# Mutating a nanobody against a Burkholderiaceae HMA domain

The target is an HMA domain-containing protein from Burkholderiaceae.

Target sequence: MEFQIPDMSCGGCANAITRAVTGLDPEAKLDVDVAVKIVKVASTLPPERVIEVIEAAGFHPSLKR

Starting nanobody, numbered sequentially along the chain: QVQLVESGGGLVQAGGSLRLSCAASGSISRGNIMGWYRQAPGKQRELVAAILGSGFSTYADSVKGRFTISRDNAKNTVYLQMNSLKPGDTAVYYCNLQELSKEDVREYWGQGTQVTVSS

Predicted complex (target, then binder):
């Protein structure tokens, strides 16, 4: 699953997003591209729960098709 | 700045139940994950269960159907109901809180509570 996160603008954002998602699913694999504002997530979590935890960190993710 | 105090551990026979509690004190930001980890002697610490402020919960496969995590947001307290306990559940159980922000994740640990399941 792939998310667009327009307000991902800092060096620490990649770590913050990764730790937020792995806090729910330690087996999750993430590829965070801060320059293009896209996060790819491999996890058994439903997409709405991944959105929820990234929102809890203060970001505004949207699911890409 | 945040202190976590666990309680509820002890000795129980296989098939029994225990309920763990963990109270968080201090200033906690809105976005957080509370959870329980465990570590048995000679093993790595593993996530047992985690819960969001919304109540959404995740579980390790080894405890699904037997353990239930819950939280009381007004008290900043997380609970772990452990049913159908097995000797393999014997470990030190640690409460964990992860404060989420755009810049980092601040992580807090309790001192641990021993759970011993006799066969």
């Amino acid at each position: 699953m792939e998310f667009q996160i327009p307000d991902m603008s800092c060096g620490g954002c990649a770590n913050a997003i990764t730790r937020a998602v792995t806090g729910l699913d330690p087996e999750a694999k993430l590829d965070v591209d801060v320059a293009v504002k896209i996060v790819k997530v491999a996890s058994t979590l439903p997409p709405e729960r991944v959105i929820e935890v990234i929102e809890a960190a203060g970001f505004h993710p949207s699911l890409k098709r | 700045q945040v202190q976590l105090v666990e309680s509820g551990g002890g000795l129980v026979q296989a098939g029994g139940s225990l309920r763990l509690s963990c109270a968080a004190s201090g200033s906690i930001s809105r976005g957080n994950i509370m959870g329980w980890y465990r570590q048995a002697p000679g093993k790595q610490r593993e996530l047992v269960a985690a819960i969001l402020g919304s109540g959404f919960s995740t579980y390790a496969d080894s405890v699904k159907g037997r353990f239930t995590i819950s939280r009381d947001n007004a008290k900043n307290t997380v609970y772990l109901q452990m049913n159908s306990l097995k000797p393999g559940d014997t470990a030190v159980y640690y409460c964990n809180l992860q404060e989420l922000s755009k810049e980092d994740v601040r992580e807090y640990w309790g001192q641990g509570t021993q759970v011993t399941v006799s066969s």

All structures here are computed rather than measured, so read every effect on binding as a prediction.

## L100R

Leu100, in the nanobody's CDR3, packs against the target's Ala20, Ala56 and Ala57. With arginine in its place, predicted binding is far weaker, and no reliable pose emerges. The alanines form a nonpolar surface that probably cannot accommodate a long side chain or compensate its charge. The starting design remains the parent.

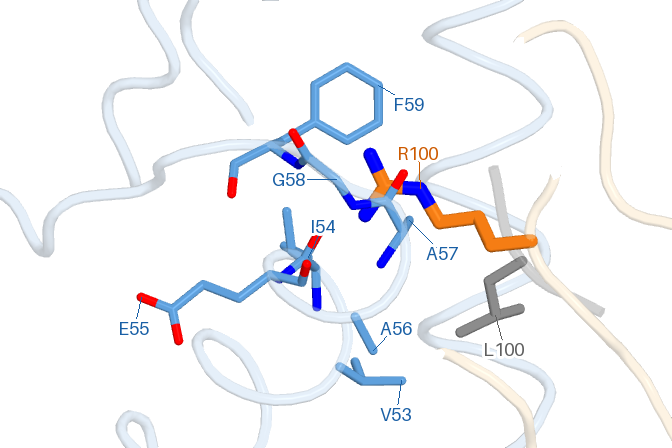
L100R overlaid on the parent's pose near target Val53, Ala56 and Ala57, with the old side chain gray, the new one orange and target residues blue. In every panel, a dashed line is a polar contact in that particular model; some don't hold up in repeat predictions, and the text doesn't count them.

## S101R

The next CDR3 residue, Ser101, only grazes target Ala16, Ala57 and Phe59. Mutating it to arginine leaves the score about level, and the parent stays. Arg101 is just as peripheral, while the nanobody's Val105 trades its backbone hydrogen bond to target Arg19 for packing on Ala16. This position probably has room to direct a charge toward solvent.

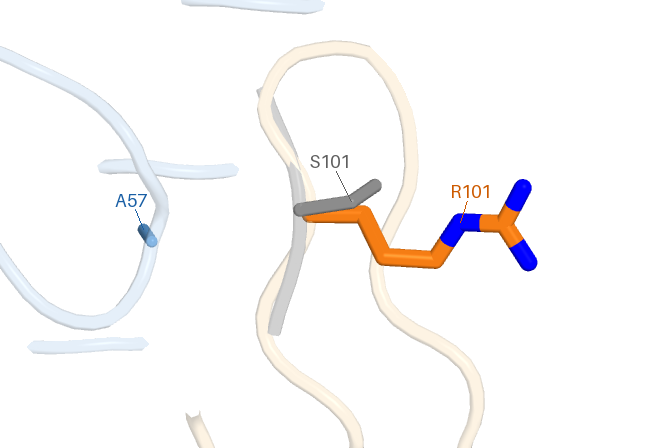
S101R beside target Ala57.

## L52T/S101L/K102I/D104N

Leu52 in CDR2 packs against target Leu24, Glu52 and Val53. In CDR3, Ser101 and Asp104 make glancing contacts, whereas Lys102 forms a salt bridge with target Asp7, hydrogen-bonds backbone to backbone with Ala57, and rests on Gly58 and Phe59.

The combined mutant is far inferior by the score and is dropped. Ile102 keeps only the Phe59 contact. Thr52 hydrogen-bonds to target Glu52 but leaves Val53, and Leu101 and Asn104 stay marginal. Losing the lysine's polar interactions is a plausible cause, though the mutations cannot be separated.

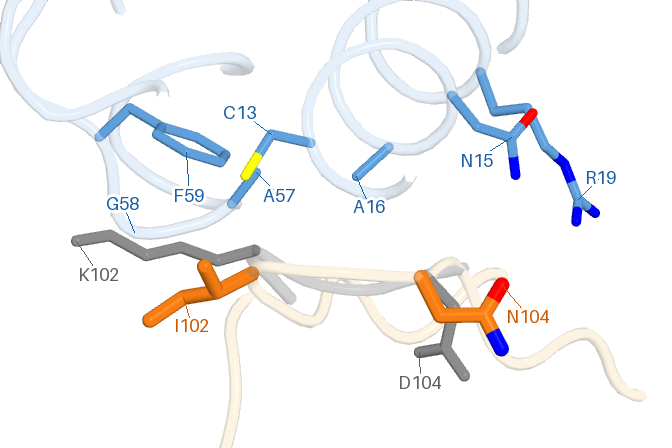
K102I and D104N with target Ala16, Arg19, Ala57, Gly58 and Phe59.

## T58I

Thr58 in CDR2 packs on target Leu24 and hydrogen-bonds to its backbone. Substituting isoleucine brings a large predicted loss, so threonine is retained. Ile58 merely brushes target Leu24 and Leu45, and Ile33 in the nanobody's CDR1 loses its packing on Gly23 and Leu24. New polar contacts to target Arg19 and Arg49 do not compensate. Both side chains are β-branched, but only threonine has a hydroxyl, which probably helps seat this part of the nanobody.

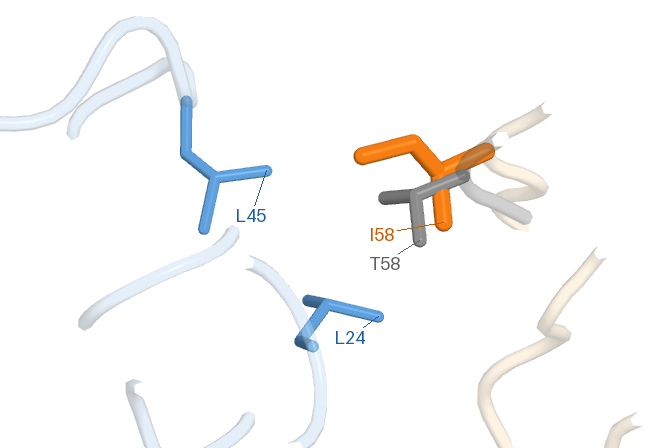
T58I beside target Leu24 and Leu45.

## F56W

Phe56 in CDR2 lies against target Leu45 and Arg49. The tryptophan mutant has weaker predicted binding and is not kept. Its larger ring also reaches target Pro46, and the nanobody's Ser54 gains hydrogen bonds. However, Thr58 loses its bond to the target's Leu24 backbone, and Ile33 leaves Gly23. The extra bulk seems to shift the nanobody, exchanging useful contacts for less valuable ones.

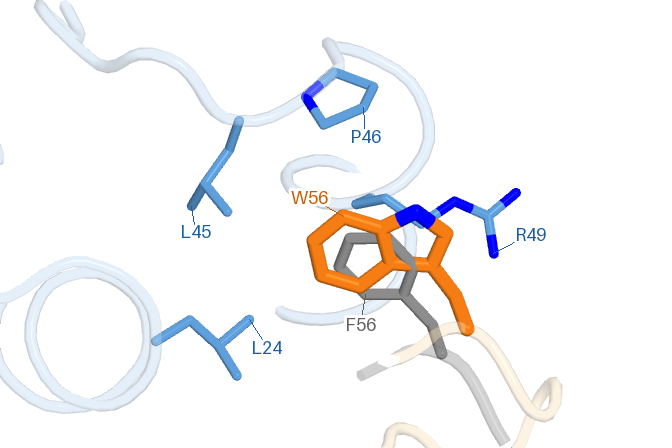
F56W among target Leu24, Leu45, Pro46 and Arg49.

## D104S

Asp104 in CDR3 makes only slight contact with target Ala16. Changing it to serine has essentially no predicted effect, and the parent is unchanged. Ser104 grazes the same alanine, suggesting that the negative charge contributes little here.

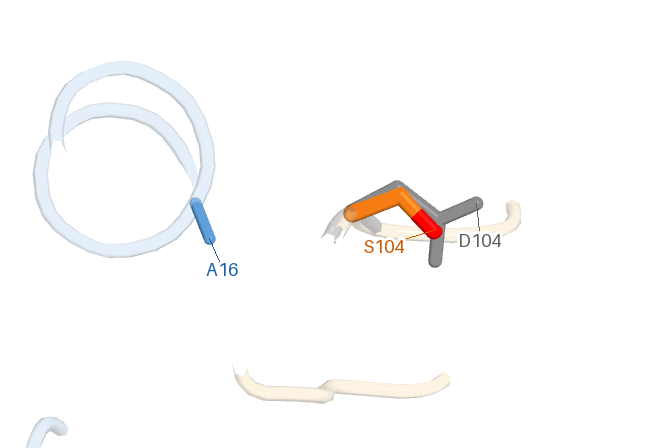
D104S near target Ala16.

## S57A

Ser57 in CDR2 has no persistent contact with the target. The alanine mutant is superior by the score and becomes the parent. The new side chain makes no steady contact either, so the interface does not explain the gain. An effect on the local backbone is conceivable, since the residue lies between the nanobody's Phe56 and Thr58.

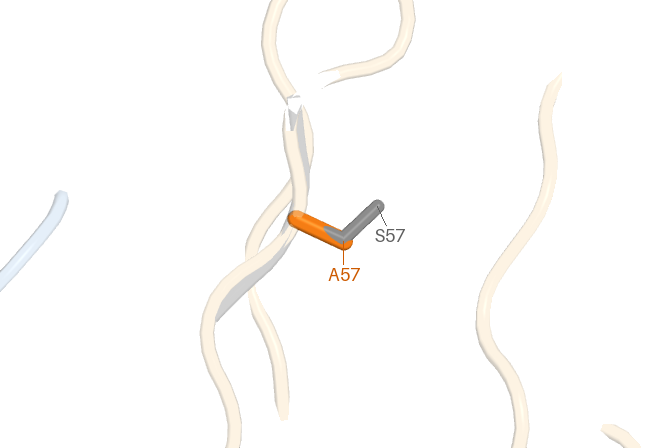
S57A, with no target residue near enough to draw.

## L100P

Here proline replaces Leu100, the CDR3 residue covering target Ala20, Ala56 and Ala57. A large predicted loss follows, and leucine stays. Pro100 still touches the same alanines, but the nanobody's Ile33 comes away from target Gly23 and Leu24 as CDR2 gains contacts with Pro46 and Arg49. Proline is shorter and restricts the backbone, which may tilt the nanobody. Together with L100R, this suggests that the site needs the right shape as well as nonpolar character.

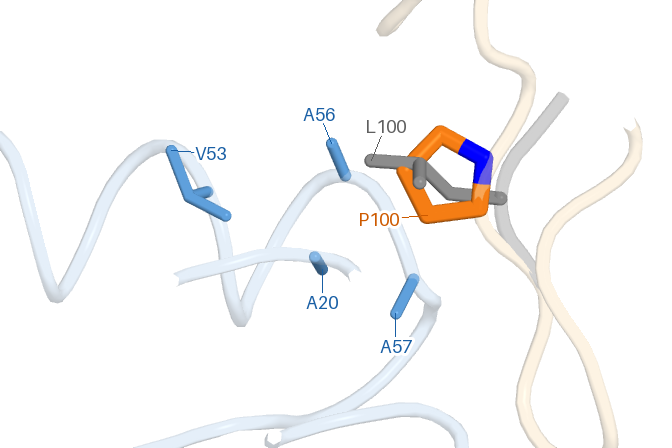
L100P against target Ala20, Val53, Ala56 and Ala57.

## F56Y

This mutation adds a hydroxyl to the CDR2 ring that packs on target Leu45 and Arg49. Predicted binding is about the same, so the parent keeps phenylalanine. Tyr56 has the same partners, and its hydroxyl appears to be tolerated without adding anything.

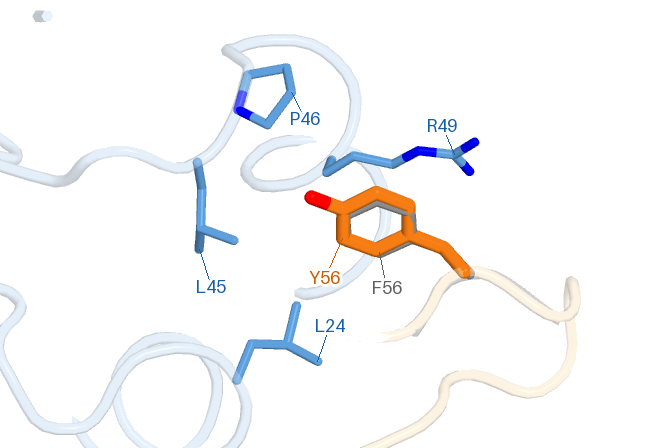
F56Y with target Leu24, Leu45, Pro46 and Arg49.

## S54N/F56Y/Q98M/E99N

In CDR2, Ser54 hydrogen-bonds to target Glu52 and Phe56 packs on Leu45 and Arg49. In CDR3, Gln98 skims target Arg19 and Gly23, while Glu99 has no steady partner.

Predicted binding is stronger, and all four mutations pass into the new parent. Asn54 preserves the hydrogen bond, Tyr56 adds contact with target Leu24, and Met98 packs on Arg19. Asn99 remains out of contact. Elsewhere, the nanobody's Val105 gains target Ala16 and its Leu52 leaves Glu52. Methionine could suit the aliphatic stem of arginine, but no single mutation can be credited.

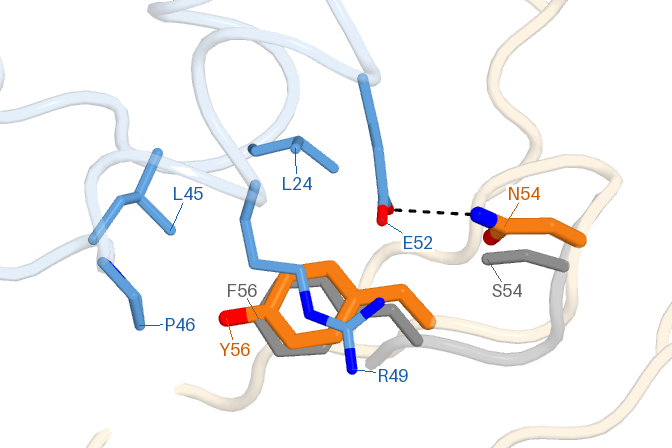
F56Y and S54N with target Leu24, Leu45, Arg49 and Glu52.

## G31T/L52R/N54Y/Y56F

Gly31 in CDR1 lies at the edge of target Ala56. In CDR2, Leu52 packs on target Leu24 and Val53, Asn54 hydrogen-bonds to Glu52, and Tyr56 covers Leu24, Leu45 and Arg49.

By the score this mutant is far inferior, and it is discarded with no dependable pose to inspect. Arginine at 52 would bring charge onto a nonpolar patch, and tyrosine at 54 would add bulk at a small polar contact. Either could contribute.

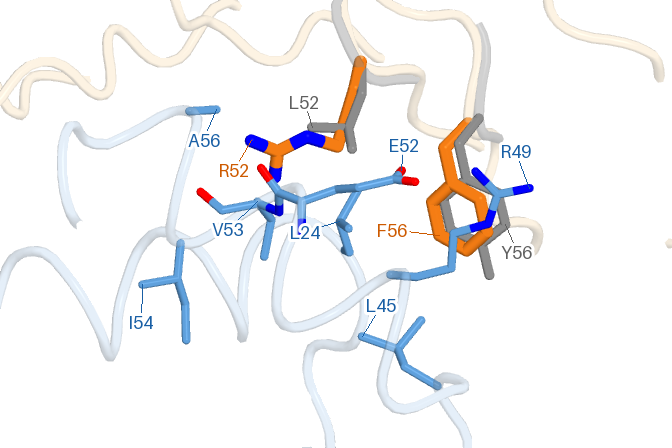
L52R and Y56F overlaid on the parent's pose near target Leu24, Leu45, Arg49 and Val53.

## L52G/Y56N/T58S/L100M

All four positions contact the target. Leu52 and Tyr56 pack around its Leu24, Thr58 hydrogen-bonds to that residue's backbone, and Leu100 covers its Ala20, Ala56 and Ala57.

Predicted binding is much weaker, and the parent stands. The mutant has no well-defined pose. Glycine and asparagine remove much of CDR2's nonpolar surface, which may be explanation enough. The milder T58S and L100M cannot be judged in this company.

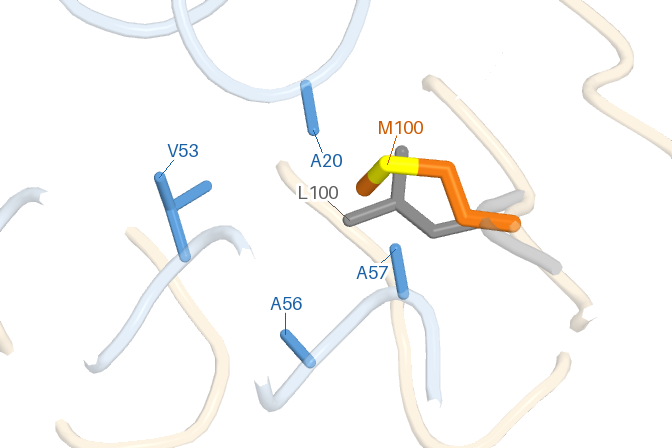
L100M overlaid on the parent's pose beside target Ala20, Val53, Ala56 and Ala57.

## G31R/A50W/N54D/Y56N

Gly31 lightly touches target Ala56, and Ala50 in CDR2 lightly touches Gly23 and Leu24. Asn54 bonds to target Glu52, while Tyr56 packs on Leu24, Leu45 and Arg49.

The result is a large predicted loss, with no trustworthy pose, and the mutant is set aside. Several causes are plausible. Asp54 would face a like charge on target Glu52, Trp50 may be too large for its space, and Asn56 gives up the aromatic ring.

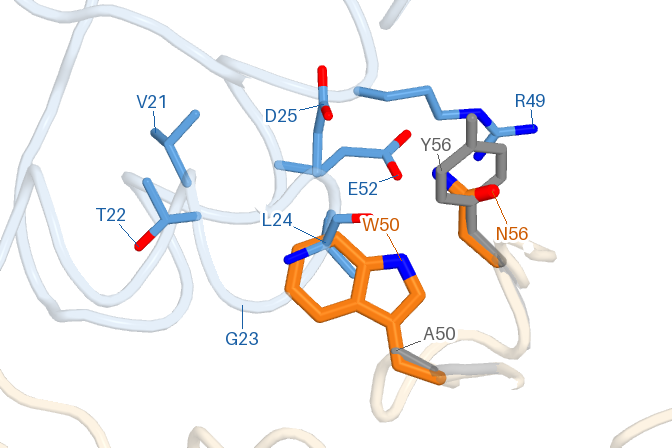
Y56N and A50W overlaid on the parent's pose near target Gly23, Leu24, Arg49 and Glu52.

## Y56F

Tyr56, which packs on target Leu24, Leu45 and Arg49, reverts to phenylalanine. The score hardly moves, and the parent keeps tyrosine. Phe56 makes the same contacts. The earlier four-mutation gain therefore probably comes from S54N, Q98M or E99N, alone or together.

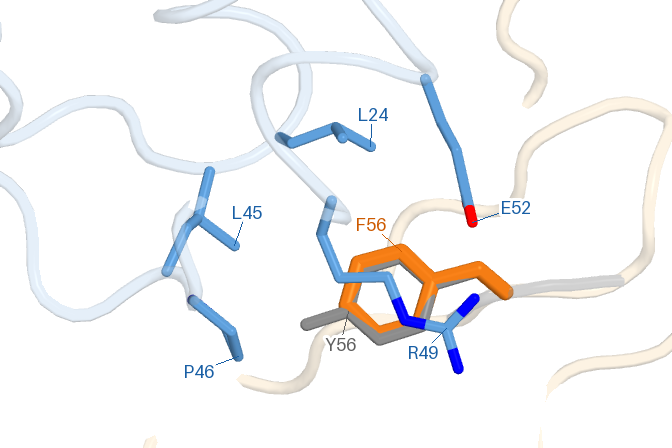
Y56F with target Leu24, Leu45, Arg49 and Glu52.

## L52T/N54I/T58P/S101I

In the parent, Leu52 packs on target Leu24 and Val53, Asn54 hydrogen-bonds to Glu52, and Thr58 to the Leu24 backbone. Ser101 just reaches target Ala16 and Ala57.

This combination has far weaker predicted binding and is not carried forward. Ile54 and Pro58 still pack against their partners but lose the hydrogen bonds. Thr52 bonds to target Glu52 while giving up Val53, and Ile101 stays peripheral. The result agrees with T58I in pointing to the Thr58 hydroxyl, although the other mutations may share the blame.

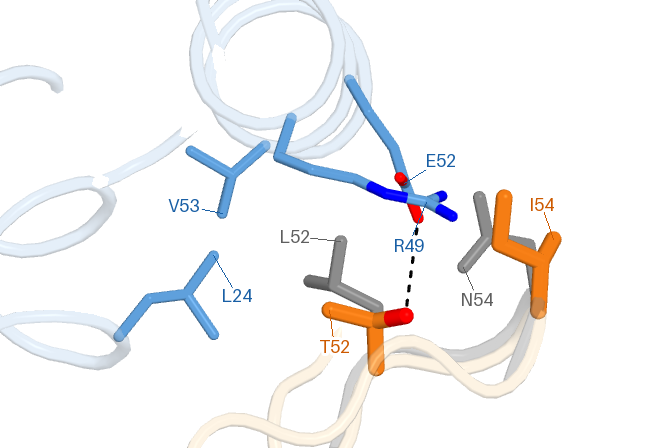
L52T and N54I with target Leu24, Arg49, Glu52 and Val53.

## G53S

Gly53 in CDR2 makes no lasting contact with the target. Serine here gives a predicted gain, and this mutant becomes the parent. Ser53 has no steady partner either, but nearby packing changes: the nanobody's Leu52 leaves target Leu24 and regains Glu52, and Ile33 leaves Val53. Serine may limit the loop's flexibility, though the contacts alone do not account for the improvement.

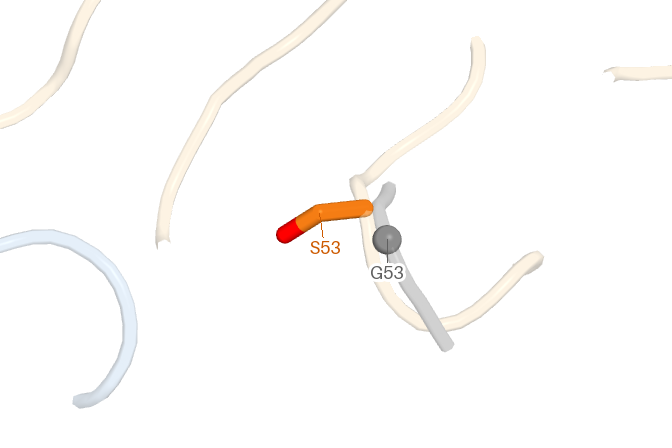
G53S, with no target residue within drawing range.

## A50R

Ala50 in CDR2 sits in light contact with target Gly23 and Leu24. The arginine mutant is far inferior by the score, so alanine is kept. Arg50 gains no substantial contact. In CDR3, Met98 moves from target Arg19 to Gly23, and Glu103 loses its packing on Cys10. A long, charged side chain probably crowds this spot without finding a partner.

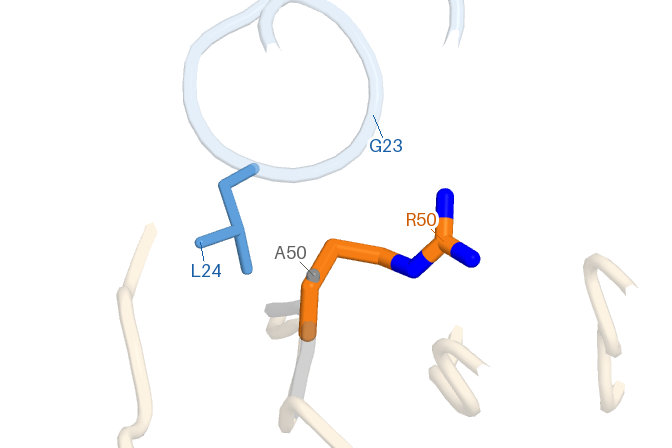
A50R beside target Gly23 and Leu24.

## Y56F in the Ser53 background

In the current parent, Tyr56 still lies against target Leu24, Leu45 and Arg49. Removing its hydroxyl leaves predicted binding about unchanged, and tyrosine stays. Phe56 keeps the same partners, again suggesting that the ring does the work.

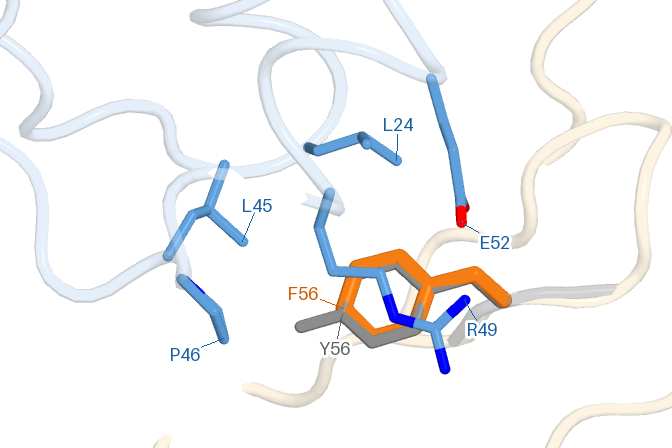
Y56F among target Leu24, Leu45, Pro46 and Arg49.

## What the target wants from a binder

The best design is G53S/S54N/F56Y/S57A/Q98M/E99N. It is far superior to the starting nanobody by the score, and its interface is modeled with confidence.

Final sequence: QVQLVESGGGLVQAGGSLRLSCAASGSISRGNIMGWYRQAPGKQRELVAAILSNGYATYADSVKGRFTISRDNAKNTVYLQMNSLKPGDTAVYYCNLMNLSKEDVREYWGQGTQVTVSS

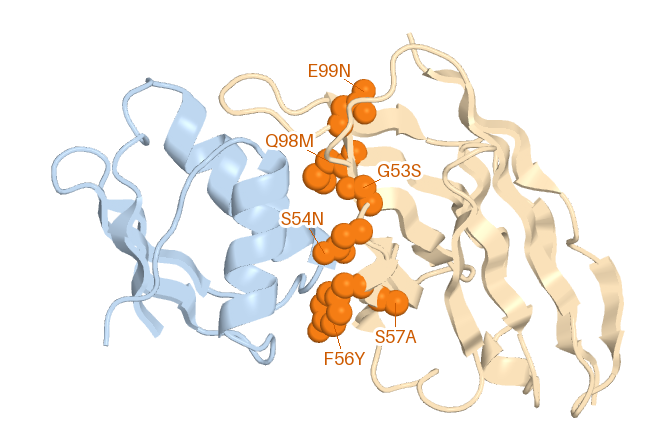
The final complex, with the target pale blue, the nanobody pale orange and side chains that differ from the start shown as orange spheres.

The predictions favor well-fitted nonpolar side chains on the target's helices. Leucine at nanobody position 100 covers target Ala20, Ala56 and Ala57, and phenylalanine or tyrosine at 56 covers Leu24, Leu45 and Arg49. The nanobody's Ile33 packs on target Gly23 and Leu24, framework Leu47 on Pro26, and Leu52 on Glu52 and Val53. Of these three, only Leu52 is mutated, and never alone.

Polar contacts complete the modeled interface. Threonine at 58 is favored for its bond to the target's Leu24 backbone, and serine or asparagine at 54 can bond to Glu52. The nanobody's Lys102 pairs with target Asp7 and the Ala57 backbone, while Met98, Val105 and Glu107 engage Arg19 through packing, a backbone hydrogen bond and a salt bridge. The individual worth of these CDR3 contacts is untested.

Away from direct contact, the predictions favor serine at 53 and alanine at 57, and they tolerate arginine at 101 and serine at 104. They disfavor arginine at 50 or 100, proline at 100, tryptophan at 56 and isoleucine at 58. Added bulk or new contacts are unlikely to help if they disturb the fit around the target's Leu24 or its alanine patch.